# Editing an antibody against a bacterial mutase

The target is 4-carboxymethyl-4-methylbutenolide mutase from Pseudomonas reinekei: MIRILYLLVKPESMSHEQFRKECVVHFQMSAGMPGLHKYEVRLVAGNPTDTHVPYLDVGRIDAIGECWFASEEQYQVYMESDIRKAWFEHGKYFIGQLKPFVTEELV

The starting binder is an antibody Fv: VH: EVQLVQSGAEVKKPGASVKVSCKASGYTLTNYAIHWVRQAPGQGLEWIGYILPIVGVATYRRKFQGRVTMTADTSTSTVYMELSSLRSEDTAVYYCAREGDKGFAFAYWGQGTLVTVSS VL: DVQVTQSPSSLSASVGDRVTITCRSSQSHLNYYGIDDLSWYLHKPGKAPQLLIYEASNRASGVPDRFSGSGSGTDFTLTISSLQPEDFATYYCQQDLYGQNTFGQGTKVEIK

Heavy and light chain residues carry the prefixes H: and L:, target residues have none, and numbering is sequential along each chain. The site centers on the target's helical stretch from D82 to Y93, where acidic D82 and E89 and basic K85 and K92 surround aromatic F88, with M29 nearby.

Every structure and binding outcome here comes from computation, not measurement. Each design is made from the parent, the best so far, and its edits carry forward only if it improves on that parent.

## H:N31->V + H:T59->W + L:D37->W

Problem: What happens when polar residues in CDR-H1, CDR-H2 and CDR-L1 turn hydrophobic?

Solution: Predicted binding is weaker, with no reliable pose. In the parent, H:N31 rests against D82, H:T59 grazes Y93 and L:D37 forms a salt bridge with K92. Tryptophan cannot supply that charge, which is one possible cause.

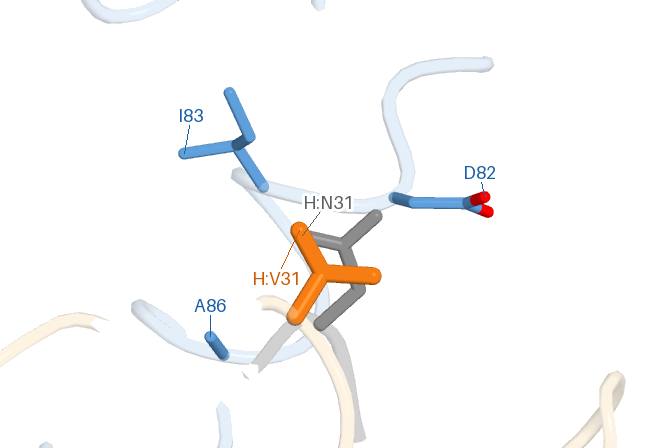
H:N31->V is shown near D82, I83 and A86, with the old side chain gray, the new one orange and target residues blue. These views use one predicted model apiece and draw its polar contacts as dashes; the discussion ignores those that don't recur across predictions.

## H:Y32->F + H:I54->L

Problem: Do conservative edits in CDR-H1 and CDR-H2 matter?

Solution: Predicted binding is about the same, so the parent stays. H:F32 lies against D82 and K85 but lacks the hydroxyl that hydrogen-bonded to D82. H:L54 meets M29 more fully, while H:E99 loses its salt bridge with K85. Gains and losses may cancel.

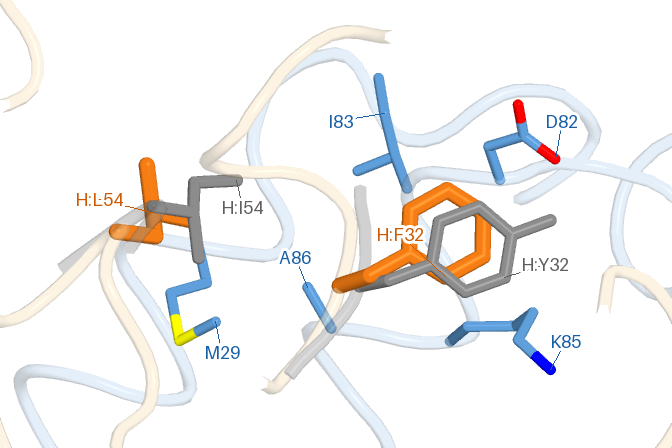
H:Y32->F + H:I54->L appear with M29, D82 and K85.

## H:I54->Y + H:E99->Y + L:D37->Y

Problem: How do tyrosines fare in CDR-H2, CDR-H3 and CDR-L1?

Solution: The design is predicted to bind worse, and its placement is uncertain. It removes the acids paired with K85 and K92 and adds bulk where H:I54 skims M29 and A86. Any of these could contribute.

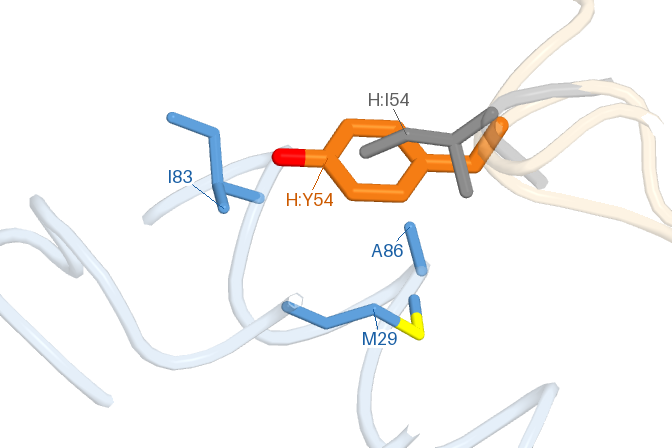
H:I54->Y is drawn with M29, I83 and A86.

## H:Y32->N

Problem: Can a small amide replace this CDR-H1 ring?

Solution: Predicted binding weakens, and no dependable pose emerges. Tyrosine lies against D82 and K85 and hydrogen-bonds to D82. Since phenylalanine was tolerated alongside H:I54->L, the ring probably matters more than the hydroxyl.

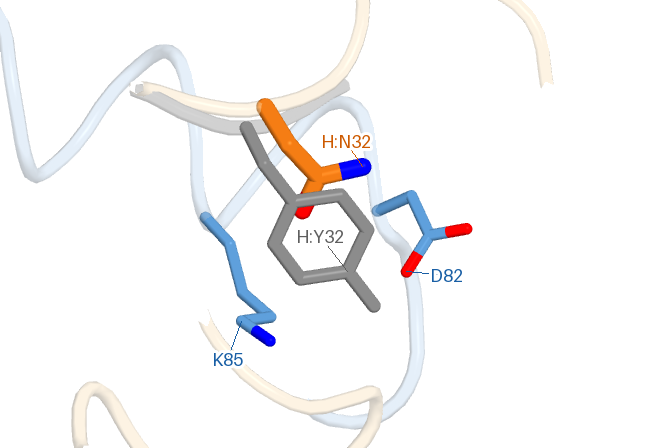
H:Y32->N appears beside D82 and K85.

## H:G100->E

Problem: What does an acid do in place of this CDR-H3 glycine?

Solution: Predicted binding hardly changes, and the edit is dropped. Glycine hydrogen-bonds to K85 through its backbone. Glutamate could in principle pair with lysine, but the new pose is too uncertain to show any such contact.

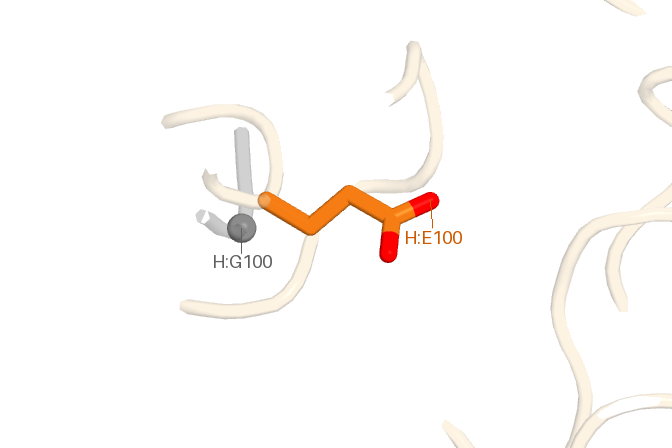
H:G100->E is shown with the old binder laid onto the new pose and no target residue close enough to draw.

## H:G100->S

Problem: How does the smaller serine fare at the same position?

Solution: It is predicted to bind worse. Without a trustworthy pose, the fate of the backbone bond to K85 is unknown. Size alone cannot explain the result, because the larger glutamate made little difference.

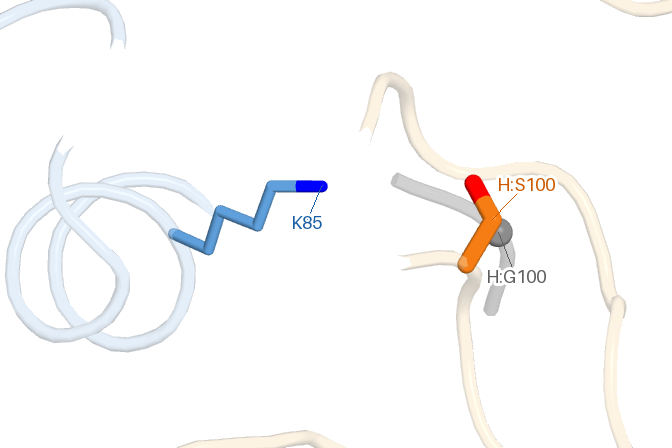
H:G100->S is drawn with K85.

## H:Y32->F + H:D101->S

Problem: What if CDR-H1 loses a hydroxyl while CDR-H3 loses a charge?

Solution: Predicted binding is stronger, and this becomes the parent. H:F32 stays against D82 and K85 without the hydrogen bond. H:D101 only brushed K85, and serine brushes D82, R84 and K85, while H:L52 leaves A86. These contacts do not readily explain the gain, though removing an acid near D82 may ease repulsion.

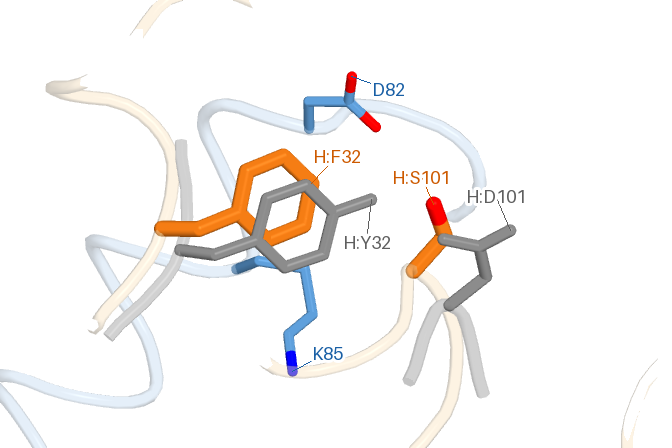
H:Y32->F + H:D101->S appear with D82 and K85.

## H:N31->W + H:F104->N

Problem: What follows from adding an aromatic to CDR-H1 and removing one from CDR-H3?

Solution: Predicted binding is far weaker, with no settled pose. The parent's H:F104 lies across F88, E89 and K92, a surface asparagine probably cannot cover. Tryptophan may also disrupt the fit of H:N31 against D82 and I83 and its backbone bond with A86.

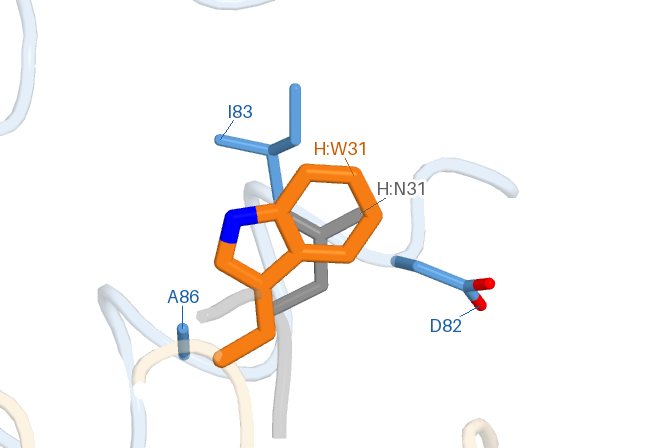
H:N31->W is shown with D82, I83 and A86.

## H:N31->I + H:T59->M

Problem: Do aliphatic side chains suit these CDR-H1 and CDR-H2 positions?

Solution: Predicted binding stays level, and neither edit is kept. H:M59 settles against Y93, which threonine only grazed, but H:I31 retains just glancing contact with D82, I83 and A86. Elsewhere H:V57 gains H90 and H:F104 loses K92, suggesting an even trade overall.

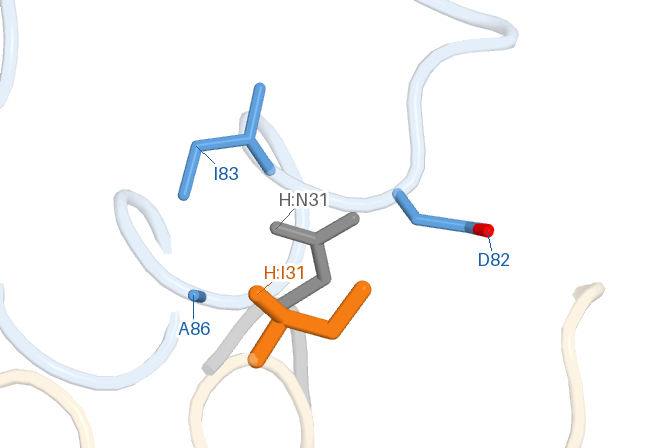
H:N31->I appears near D82, I83 and A86.

## H:G100->E + H:S101->Y + L:Y33->W

Problem: How does the site respond to larger residues in CDR-H3 and CDR-L1?

Solution: The design is predicted to bind far worse and cannot be placed reliably. In the parent, H:G100 and H:S101 sit by K85, and L:Y33 rests on F88 and L98. The combined bulk may crowd the helix.

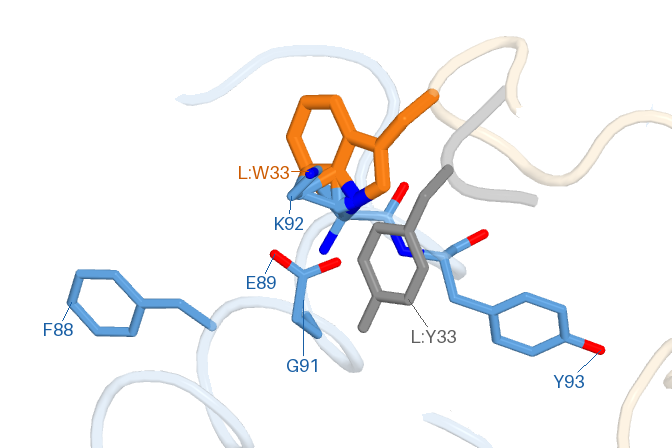
L:Y33->W is shown near F88 and K92, with the old binder laid onto the new pose.

## H:F32->Y + L:Y33->F

Problem: What if CDR-H1 regains its hydroxyl and CDR-L1 gives one up?

Solution: Little changes in predicted binding, so the parent stands. H:Y32 restores the hydrogen bond to D82, while L:F33 keeps F88 and exchanges L98 for M79. H:N31 loses its bond with A86 and H:F104 leaves F88, possibly offsetting any gain.

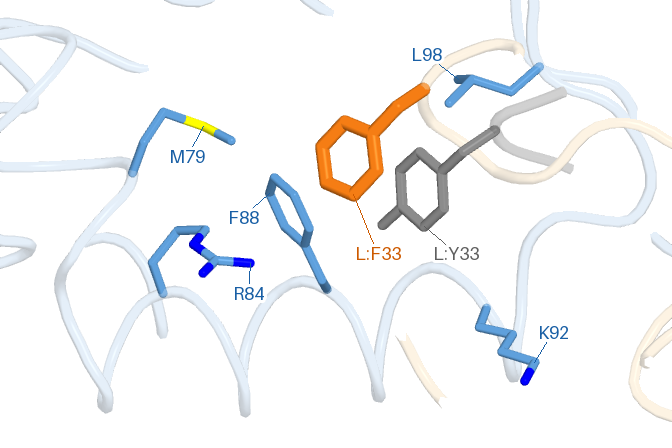
L:Y33->F is drawn with M79, F88 and L98.

## H:A33->I + L:Y33->L + L:L97->Y

Problem: What comes of branched side chains in CDR-H1 and CDR-L1, plus a ring in CDR-L3?

Solution: Predicted binding is far stronger, making this the parent. H:I33 reaches Y93 as well as E89, which alanine already touched. L:L33 lies against K92 instead of F88 and L98, and L:Y97 grazes S13 where leucine had no steady contact.

The pose shifts, bringing H:I54 onto I83, H:V55 onto Q28 and H:V57 onto V25, although H:F32 leaves K85 and H:L52 leaves E89. Broader CDR-H2 packing may explain the gain, but no single edit can take the credit.

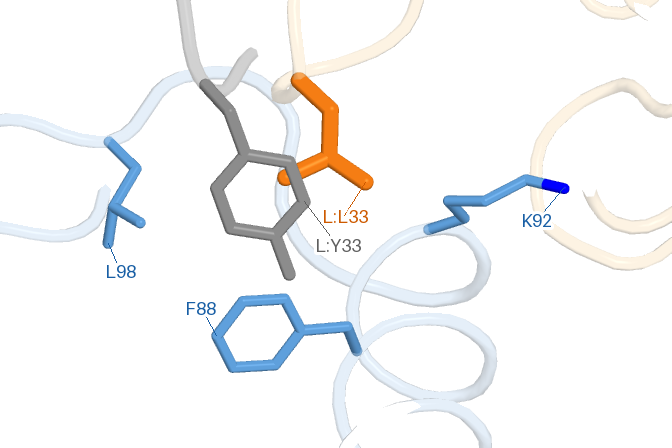
L:Y33->L appears with F88, K92 and L98.

## H:N31->V + L:D96->Y + L:G99->Y

Problem: How do tyrosines in CDR-L3 fare alongside valine in CDR-H1?

Solution: Predicted binding falls sharply, and the pose is unreliable. The parent's H:N31 touches D82, L:D96 pairs with K92, and L:G99 skims K92 and Y93. Lost charge and added bulk around K92 are plausible causes.

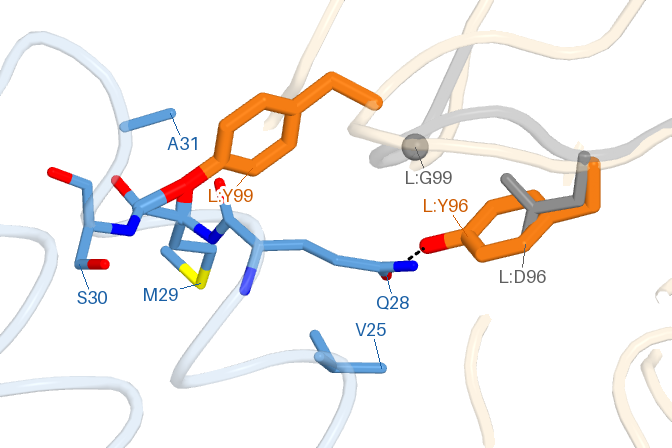
L:D96->Y + L:G99->Y are shown near V25, Q28 and M29, with the old binder laid onto the new pose.

## H:N31->I + H:Y50->Q + L:G99->F

Problem: What if CDR-H2 loses a ring, CDR-L3 gains one and CDR-H1 takes isoleucine?

Solution: This design is predicted to bind much worse, without a credible pose. It replaces the residues resting on D82 and Y93 and enlarges L:G99 beside K92. Both designs with a ring at L:G99 fare badly, hinting at limited room, though neither isolates that edit.

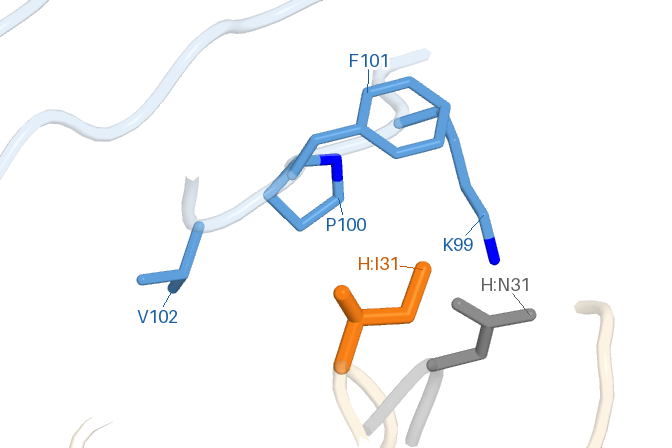
H:N31->I is shown near K99, P100 and F101, with the old binder laid onto the new pose.

## H:S101->D + L:L33->Y

Problem: What happens when these CDR-H3 and CDR-L1 positions return to their starting residues?

Solution: Predicted binding is weaker. H:D101 makes a backbone hydrogen bond to K85, which serine only brushed, and L:Y33 touches F88 as well as K92. However, H:G103 and H:F104 lose their hold on K85, and L:D96 loses its salt bridge with K92. Local gains seem to come at the neighbors' expense.

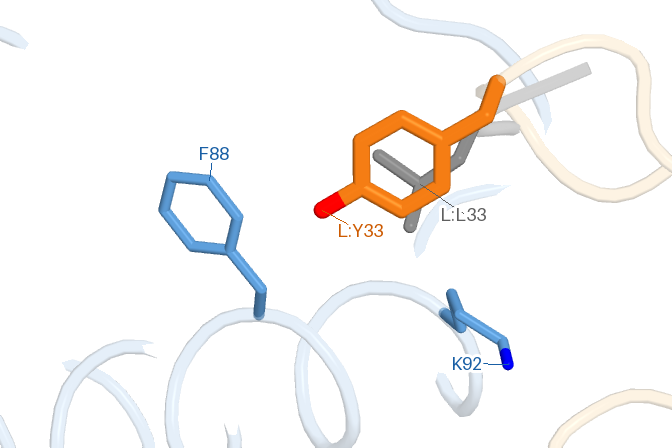
L:L33->Y is drawn with F88 and K92.

## H:E99->V

Problem: What does a small hydrophobic residue do in place of this CDR-H3 acid?

Solution: The design is predicted to bind slightly better and becomes the parent. Glutamate paired with K85 but sat close to the like-charged E89. Valine rests against E89 instead, and relief from repulsion may just outweigh the lost bridge. L:D96 also no longer sits close to E89, H:I33 gains H90, H:F104 gains F88, and L:N101 hydrogen-bonds to Y93.

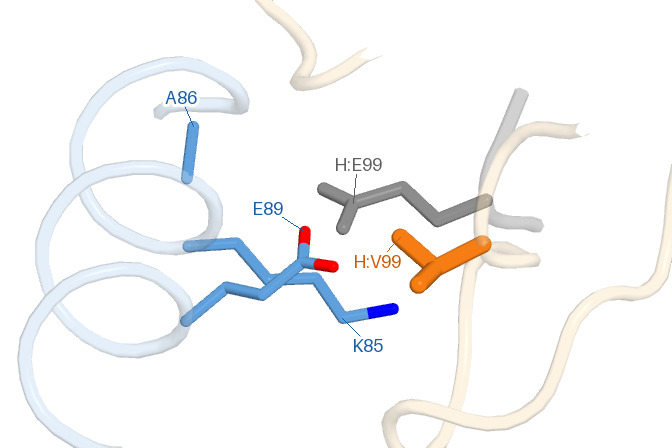
H:E99->V appears with K85, A86 and E89.

## H:I33->R + L:L33->M + L:Y98->M

Problem: How does arginine in CDR-H1 combine with methionines in CDR-L1 and CDR-L3?

Solution: Predicted binding is far weaker. H:R33 forms a salt bridge with E89 and bonds to the A86 backbone, but gives up isoleucine's contact with H90. L:M33 keeps F88 and adds K92, while L:M98 keeps P11 and trades G96 for Y93 and a backbone bond with K92. Meanwhile H:H35 loses its hydrogen bond to E89, H:Y50 leaves Y93 and H:N31 leaves D82. The new charge pair apparently cannot offset the disruption.

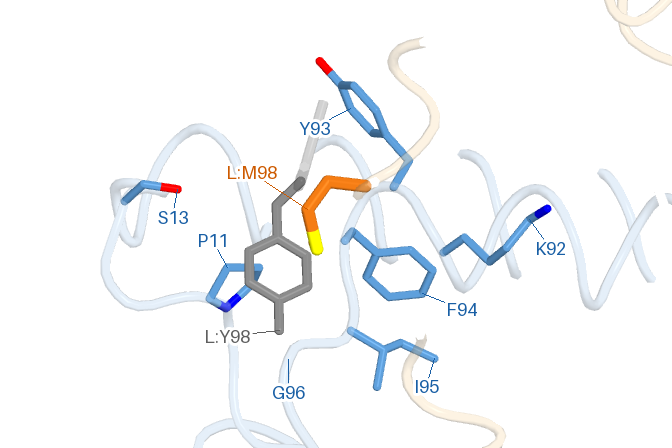
L:Y98->M is shown with P11, K92, Y93 and G96.

## The resulting design

The best design overall comes from the H:E99->V step: VH: EVQLVQSGAEVKKPGASVKVSCKASGYTLTNFIIHWVRQAPGQGLEWIGYILPIVGVATYRRKFQGRVTMTADTSTSTVYMELSSLRSEDTAVYYCARVGSKGFAFAYWGQGTLVTVSS VL: DVQVTQSPSSLSASVGDRVTITCRSSQSHLNYLGIDDLSWYLHKPGKAPQLLIYEASNRASGVPDRFSGSGSGTDFTLTISSLQPEDFATYYCQQDYYGQNTFGQGTKVEIK

It carries H:Y32->F + H:A33->I + H:E99->V + H:D101->S + L:Y33->L + L:L97->Y and is predicted to bind far better than the start, with a confidently modelled interface.

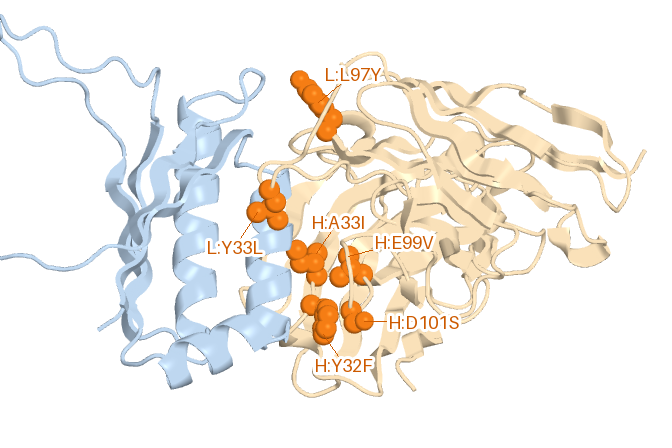
The whole final complex is shown with the target pale blue, the binder pale orange and side chains that differ from the start as orange spheres.

## What this target wants

The predictions favor different partners for the target's lysines. K92 takes salt bridges from L:D37 and L:D96, whereas K85 takes backbone hydrogen bonds from H:G100, H:S101 and H:G103. E89 suits uncharged neighbors, with H:I33 and H:V99 packing against it and H:H35 supplying a hydrogen bond.

Aromatic rings carry much of the modelled interface: H:F32 on D82, H:Y50 on Y93, and H:F104 and L:Y32 across F88 and K92. Aliphatic residues complete it, with L:L33 on F88 and H:L52, H:I54, H:V55 and H:V57 over the patch around V25 and M29.

The predictions disfavor asparagine at H:F32 and serine at H:G100. Less certainly, because the edits came in groups, they argue against removing the acids around K92, shrinking H:F104, enlarging L:G99 or putting arginine at H:I33.